Substitutions in a minibinder against a bacterial GIY-YIG domain protein

The starting design is a 93-residue minibinder that rests against a bacterial GIY-YIG domain-containing protein, using an N-terminal loop and three helices. All structures and binding effects described here are computed rather than measured.

Target sequence: MFYVYILKSKKDGLCYIGSTNDLKNRFKEHNNGSVFSTKARRPFELIYYEAYKSDHDARKREKNLKLRSKAFAQLKQRIYESLQ

Starting design: QEPEEPGDVELDDEAVDRVYASMQEIVSDLFAKVKDPDLRAKGLYLILQAYKRRIRKNYSSDPGLAASYAQAHMNAIDTIADEKEEEEEEEAQ

Co-folded model of the target and the binder:
Amino acid sequence: MFYVYILKSKKDGLCYIGSTNDLKNRFKEHNNGSVFSTKARRPFELIYYEAYKSDHDARKREKNLKLRSKAFAQLKQRIYESLQ
Amino acid sequence: QEPEEPGDVELDDEAVDRVYASMQEIVSDLFAKVKDPDLRAKGLYLILQAYKRRIRKNYSSDPGLAASYAQAHMNAIDTIADEKEEEEEEEAQ
Repeated sequence: MFYVYILKSKKDGLCYIGSTNDLKNRFKEHNNGSVFSTKARRPFELIYYEAYKSDHDARKREKNLKLRSKAFAQLKQRIYESLQ
Repeated sequence: QEPEEPGDVELDDEAVDRVYASMQEIVSDLFAKVKDPDLRAKGLYLILQAYKRRIRKNYSSDPGLAASYAQAHMNAIDTIADEKEEEEEEEAQ
């Protein structure tokens, strides 16, 4: 399974959106400083994830959530409480 | 007596694409000049903070729009950085 996930930075309040085949390990990596692109934004809270059978489908969803405004806006309506 | 409610303003895709193009130039320049992963991480964070301050100043009367631009900058920076890392990993094979 391939996961698309959303972390919320407690330092800046903004989201990080990514995809992985090992969500538990990837979340630990973001918080222990092993991910250079997010190291300075720690700590993170895992607030949402989706699972896909296809890596291609997961990567496409990740890109849409990052770069297509309607995709993220619709998701924010569904997870409003998690984003507070 | 609701608190001030800056609703997130959805940027259109053209605005998101302009942000992405702008960040691609800046992040690519950083990666061309800096090879150390820890310094790259610091550089990416500093770029984000500089643009967050600029956005907050430019949209001080519209916090919802400012939040949307800040998130778009973050998303673009993260996407570009991940793509650059993948390209460098492929070249190192």

The binder's loop and first helix lie along the target's stretch from Leu67 to Lys76. Its second helix touches target Phe36 and Ala40. Its third crosses target Leu14 and Cys15, then ends in acidic residues that pair with target Arg59 and Lys63. Every substitution below is in the binder, and each trial is built on and compared with the running best, initially this design.

Trial 1 combines Tyr45→Phe and Asp82→Glu, which in silico should leave affinity about the same. Phe45 rests against target Ala40 as the tyrosine did. The longer Glu82 gains a hydrogen bond to target Tyr16 and a salt bridge to target Lys66, but remains near the like charge of target Glu62. The third helix also loses its links to target Arg59 and Lys63, so gains and losses may cancel. Neither substitution is kept.

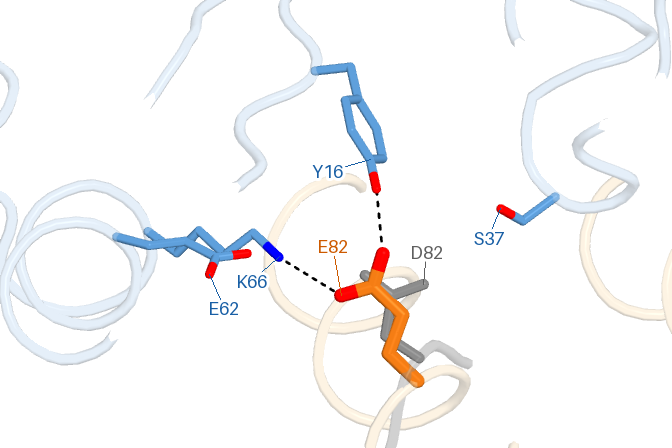
Asp82→Glu near target Tyr16, Ser37, Glu62 and Lys66, with the old side chain in gray, the new one in orange and target residues in blue. In every panel, a dashed line is a polar contact in that particular model; the description keeps to bonds found in a majority of the models.

When trial 2 introduces Lys52→Arg and Asn75→Phe, predicted binding improves. In the second helix, Lys52 only grazed the target, whereas Arg52 hydrogen-bonds to the backbone of target Asp12 and lies against Leu14. In the third, Asn75 bonded to the backbone of target Lys66. Phe75 gives up that bond to nestle among target Cys15, Ile17, Lys66 and Phe72, a largely nonpolar patch that plausibly suits an aromatic ring. The links to target Arg59 and Lys63 disappear again. The pair shares the credit and enters the running best.

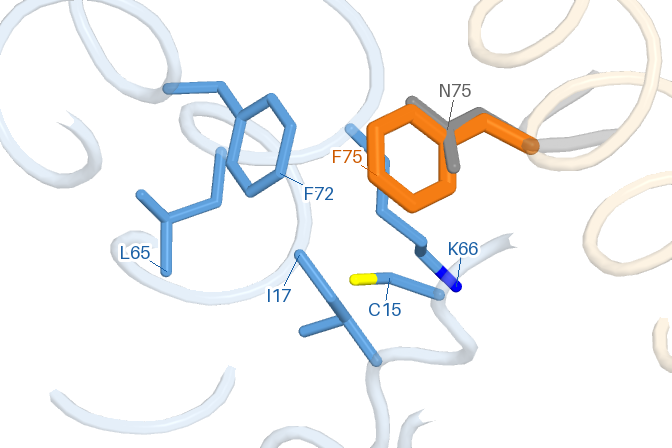
Asn75→Phe among target Cys15, Ile17, Leu65, Lys66 and Phe72.

Taken together, Leu48→Met, Ala70→Pro and Met74→Gln in trial 3 appear in the model to disfavor binding strongly. Binder Leu48 and Met74 both covered target Leu14, which Ala70 just brushed. The variant cannot be placed reliably, so its contacts are unknown. Proline may disrupt the third helix, and glutamine makes a hydrophobic contact polar, but no single cause can be picked out. All three are discarded.

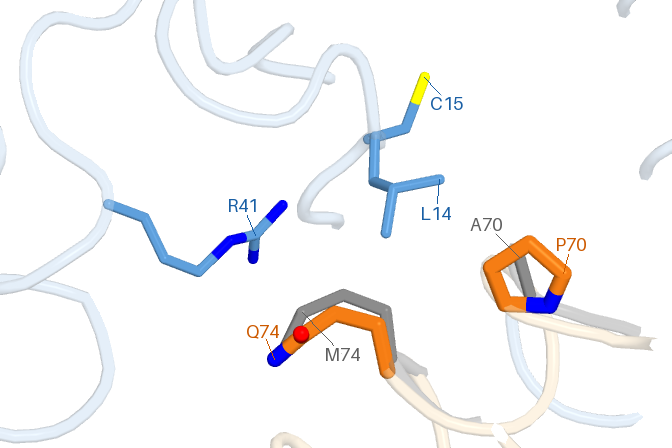
Met74→Gln and Ala70→Pro, with target Leu14, Cys15 and Arg41.

In trial 4, predicted binding strength for the Leu44→Ala variant is higher than for the running best. The leucine, in the second helix, touched target Ser37, while alanine makes no lasting contact. Nearby, binder Asp38 now meets target Phe36 and binder Tyr45 hydrogen-bonds to target Asp12, though some loop contacts are lost. The helix may settle slightly differently, but the contacts offer no clear explanation. Ala44 is carried forward.

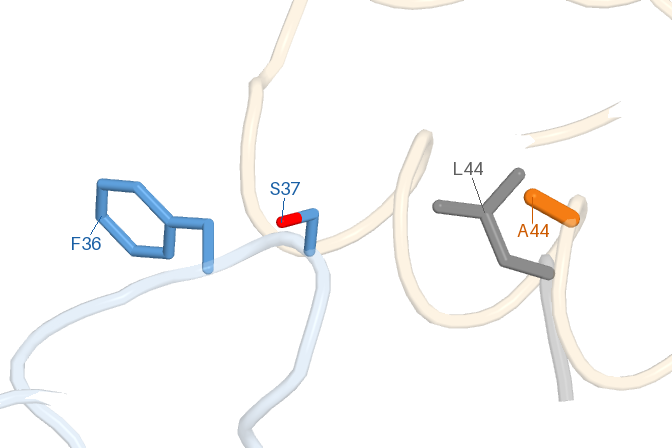
Leu44→Ala beside target Phe36 and Ser37.

For Glu5→Tyr with Val16→Gly in trial 5, computed binding is lower. In the loop, Tyr5 trades a hydrogen bond to target Tyr80 for nonpolar contact with Tyr80 and Leu83. Gly16 loses valine's contact with target Leu67, and binder Asp13 lets go of target Arg68 and Ser69. Glycine offers no side chain and tends to loosen helices, making it a likely but unproven culprit. Both are dropped.

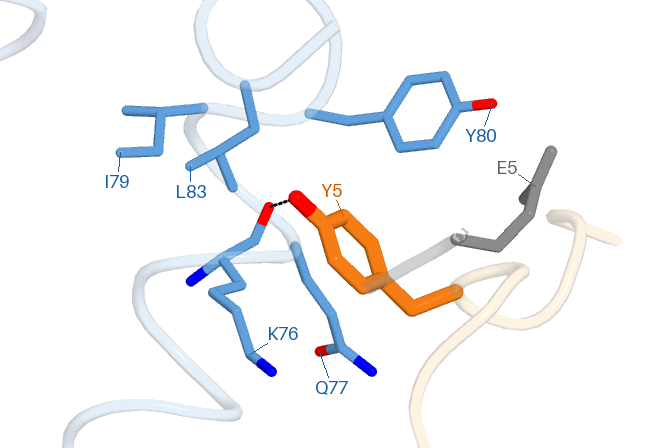
Glu5→Tyr near target Lys76, Tyr80 and Leu83, with the old binder laid onto the new pose.

Trial 6 makes Asp78→His, which in silico should lower affinity. Asp78, in the third helix, leaned on target Tyr16. Histidine keeps that contact, reaches target Ser37 and Thr38, and hydrogen-bonds to the Ser37 backbone and Arg41. Binder Tyr45 loses its bond to target Asp12, but otherwise the contacts do little to explain the decline. A busier interface does not guarantee a better prediction, and Asp78 stays.

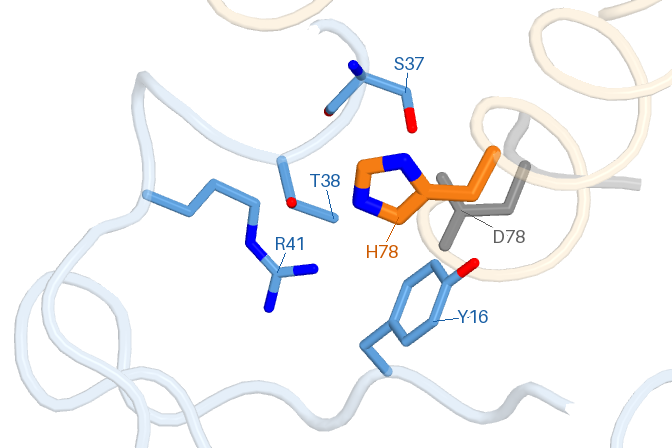
Asp78→His with target Tyr16, Ser37, Thr38 and Arg41.

When trial 7 adds Pro6→Ala, Glu10→Pro and Ala41→Ser, modelled binding is improved. Position 6 has no stable contact either way. Glu10 touched target Ala73, whereas Pro10 spans Ser69, Lys70 and Ala73 and may stiffen the binder's loop. Binder Ala41 sat against target Phe36, and serine's small hydroxyl now bonds to the backbone of Phe36 and Ala40. Binder Asp8 gains a salt bridge to target Lys76, while binder Asp13 loses its bonds to target Ser69. All three join the running best, their separate contributions unresolved.

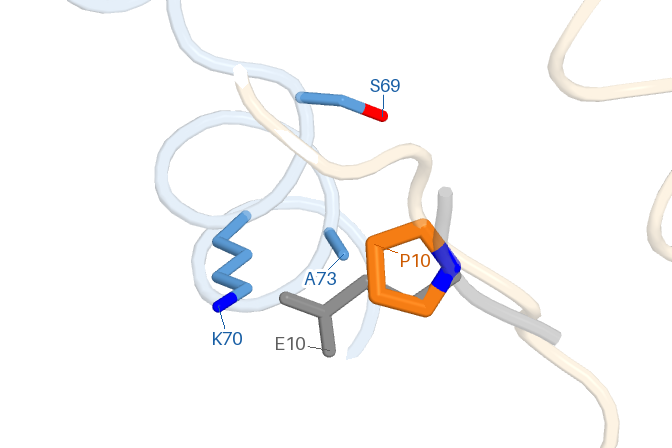
Glu10→Pro against target Ser69, Lys70 and Ala73.

As a pair, Asp8→Glu and Gln71→His in trial 8 are predicted to disfavor binding sharply. Glu8 keeps the salt bridge to target Lys76 but loses aspartate's close fit against Ala73 and Lys76. His71, like glutamine, touches target Leu14, Cys15 and Phe72 and bonds to the Cys15 backbone. However, binder Met74 slips off target Leu14 and binder Phe75 off Cys15. The rigid ring may disturb its neighbors, though these changes seem small for such a drop. Neither is retained.

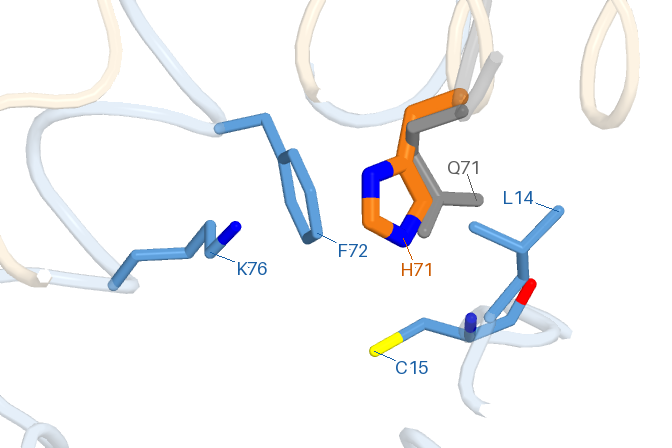
Gln71→His with target Leu14, Cys15, Phe72 and Lys76.

In trial 9, the variant with Arg52→Lys and Glu85→Val has a lower computed binding strength than the running best. Val85, in the third helix, touches target Phe36 as glutamate did. Lys52 still reaches target Leu14 but lacks the bond to the Asp12 backbone. Together with trial 2, this suggests that arginine's reach and hydrogen bonding matter beyond its charge, although neither trial isolates it. The running best stands.

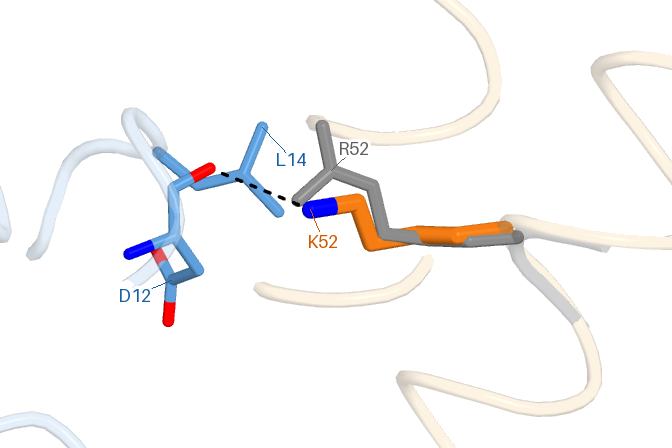
Arg52→Lys beside target Asp12 and Leu14.

For Leu39→Ala with Phe75→Asn in trial 10, predicted binding falls. Position 39, in the second helix, holds no target contact before or after. Asn75 recovers its bond to the backbone of target Lys66 but abandons Cys15, Ile17 and Phe72. One hydrogen bond probably cannot replace that buried surface, though Ala39 could also affect the binder's fold. Both are set aside.

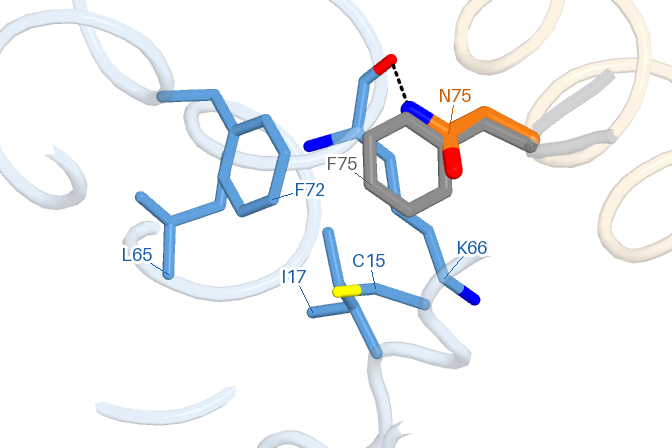
Phe75→Asn with target Cys15, Ile17, Leu65, Lys66 and Phe72.

Trial 11 pairs Ser41→Arg with Phe75→Lys, which in silico should lower affinity greatly. The binder adopts a different pose. Its Arg41 merely skims target Ser37, without serine's bonds to the backbone, and Lys75 leaves the nonpolar patch for target Leu67 and Ser69. Long, charged side chains probably fit poorly at one or both sites. The variant is not kept.

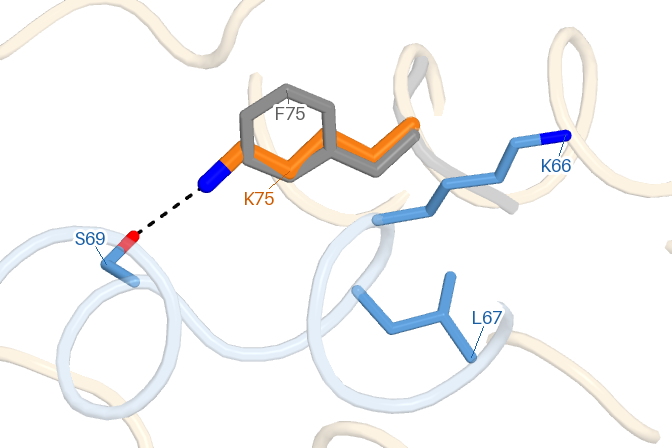
Phe75→Lys near target Lys66, Leu67 and Ser69, with the old binder laid onto the new pose.

When trial 12 brings in Leu11→Gln, Met74→Arg and Phe75→Ile, predicted binding is greatly weakened. Gln11 loses leucine's contact and backbone bond with target Ser69, and neighboring loop contacts go too. Arg74 still covers target Leu14 but places a positive charge beside target Arg41. Ile75 keeps target Ile17, Lys66 and Phe72 while missing Cys15. A loosened loop, repulsion and a smaller side chain could each contribute, and none of the three is adopted.

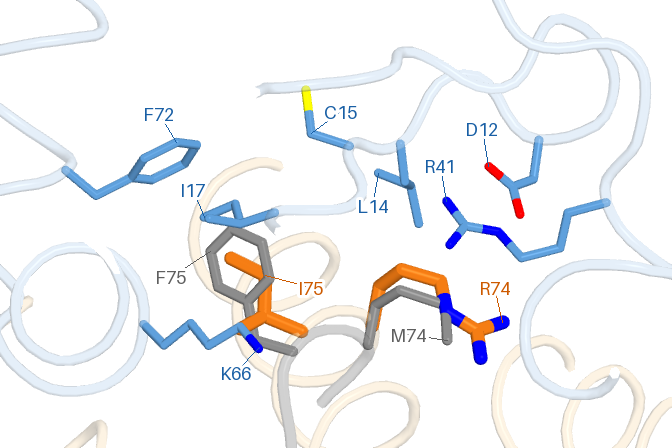
Phe75→Ile and Met74→Arg with target Leu14, Cys15, Ile17, Arg41, Lys66 and Phe72.

Taken together, Tyr45→Trp and Asp78→Glu in trial 13 appear to disfavor binding in the model. By now Tyr45 touches target Lys11, Asp12, Ala40 and Arg41, and the bulkier tryptophan loses Asp12. Glu78 keeps aspartate's contact with target Tyr16 and its present salt bridge to Arg41, lying closer against that arginine. The changes are modest and the cause uncertain. Both are discarded.

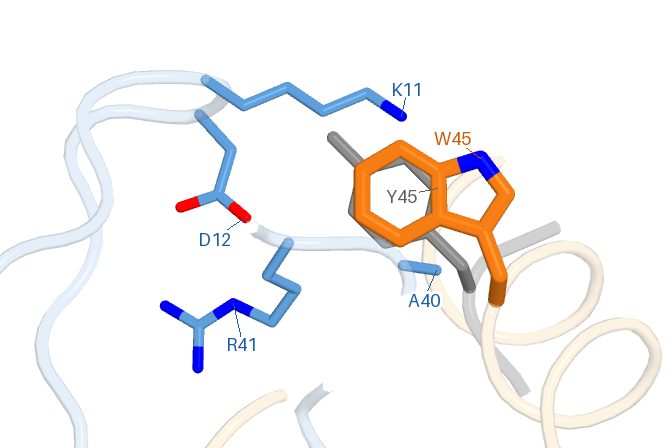
Tyr45→Trp among target Lys11, Asp12, Ala40 and Arg41.

In trial 14, computed binding strength for the Ala44→Leu variant seems about level with the running best. Leucine restores the contact with target Ser37 that alanine lacks, and binder Arg40 replaces binder Pro37 against target Phe36. Since this reverses trial 4 at no clear cost, alanine's earlier advantage may have depended on the surrounding sequence. Ala44 remains.

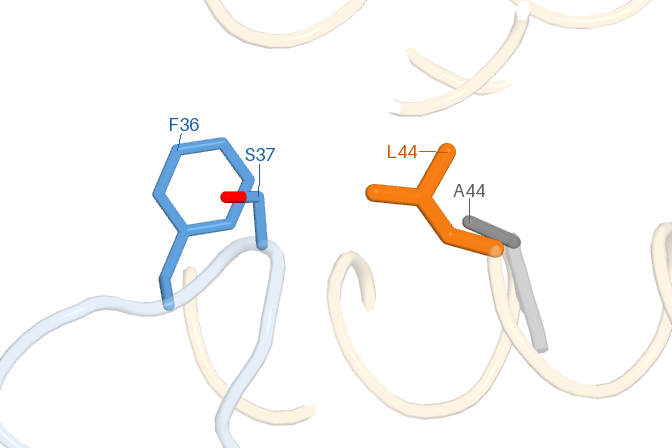
Ala44→Leu beside target Phe36 and Ser37.

For Phe75→Trp in trial 15, predicted binding is far lower. Tryptophan still touches target Ile17, Lys66 and Phe72, and swaps nonpolar contact with Cys15 for a bond to its backbone. Elsewhere, binder Gln71 loses target Phe72, binder Asp82 loses its bond to target Tyr16, and binder Leu11 eases off target Ser69. This lone substitution suggests that the larger ring overfills the site and displaces its neighbors. Phe75 stays.

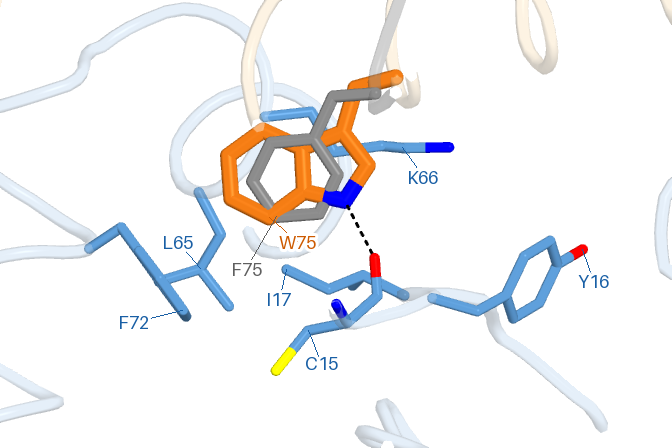
Phe75→Trp with target Cys15, Tyr16, Ile17, Leu65, Lys66 and Phe72.

Trial 16 combines Asp78→His and Asp82→Glu, which in silico should raise affinity. His78 exchanges the salt bridge to target Arg41 for a hydrogen bond and again engages Tyr16, Ser37 and Thr38. Glu82 keeps aspartate's bonds to target Tyr16 and Ser37 and fits more closely against Ser37, while binder Phe75 loses target Cys15. His78 alone was unfavorable in trial 6, and Glu82 brought no gain alongside Phe45 in trial 1. They may complement each other, or benefit from substitutions adopted since. Both are kept.

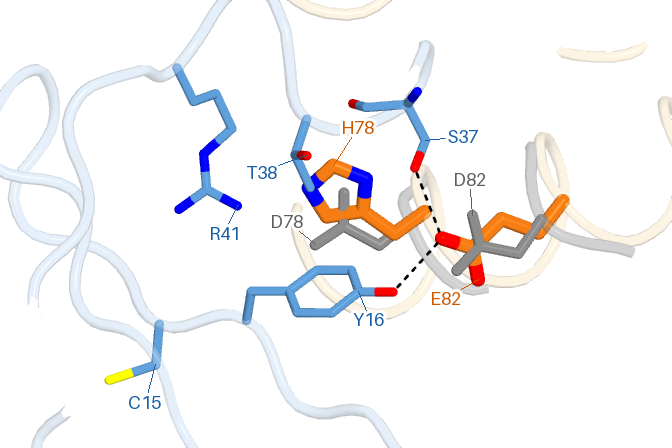
Asp78→His and Asp82→Glu with target Cys15, Tyr16, Ser37, Thr38 and Arg41.

This variant is the best overall, with a confidently modelled interface and far better predicted binding than the start. It carries Pro6→Ala, Glu10→Pro, Ala41→Ser, Leu44→Ala, Lys52→Arg, Asn75→Phe, Asp78→His and Asp82→Glu.

Final design: QEPEEAGDVPLDDEAVDRVYASMQEIVSDLFAKVKDPDLRSKGAYLILQAYRRRIRKNYSSDPGLAASYAQAHMFAIHTIAEEKEEEEEEEAQ

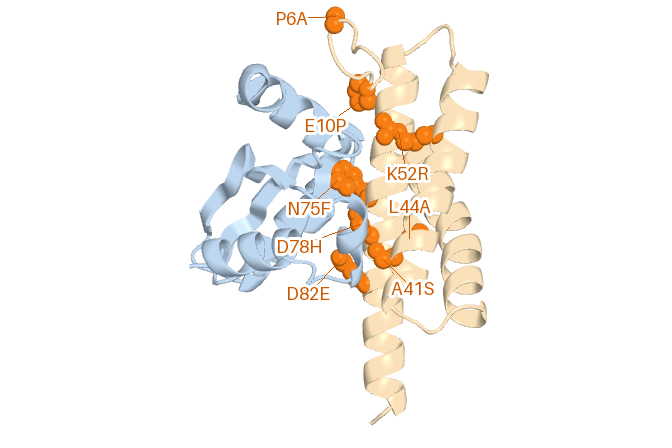
The whole final complex, with the target in pale blue, the binder in pale orange and side chains that differ from the start as orange spheres.

Against this target, the predictions favor a closely fitted nonpolar center. The clearest preference is for phenylalanine at binder position 75, against target Ile17, Lys66 and Phe72. Beside it, binder Leu48 and Met74 cover target Leu14, and binder Gln71 bonds to the backbone of target Cys15.

Around that center, they favor polar side chains that reach the target's backbone: binder Arg52 for Asp12, and the small Ser41 for Phe36 and Ala40. Binder Tyr45 suits the surface around target Asp12, and binder His78 with Glu82 suits target Tyr16 and Ser37. On the other flank, binder Asp8 pairs with target Lys76, binder Pro10 and Leu11 hold target Ser69, and binder Val16 and Tyr20 cover target Leu67. The original salt bridges to target Arg59 and Lys63 appear dispensable.

The predictions argue most directly against tryptophan at binder position 75. From grouped substitutions, they also caution against smaller or charged residues there, polar or positive residues at 74, a long side chain at 41, and glycine or proline within the contacting helices at 16 and 70. Throughout, they favor judging a substitution together with its neighbors, since added contacts alone do not reliably improve the computed result.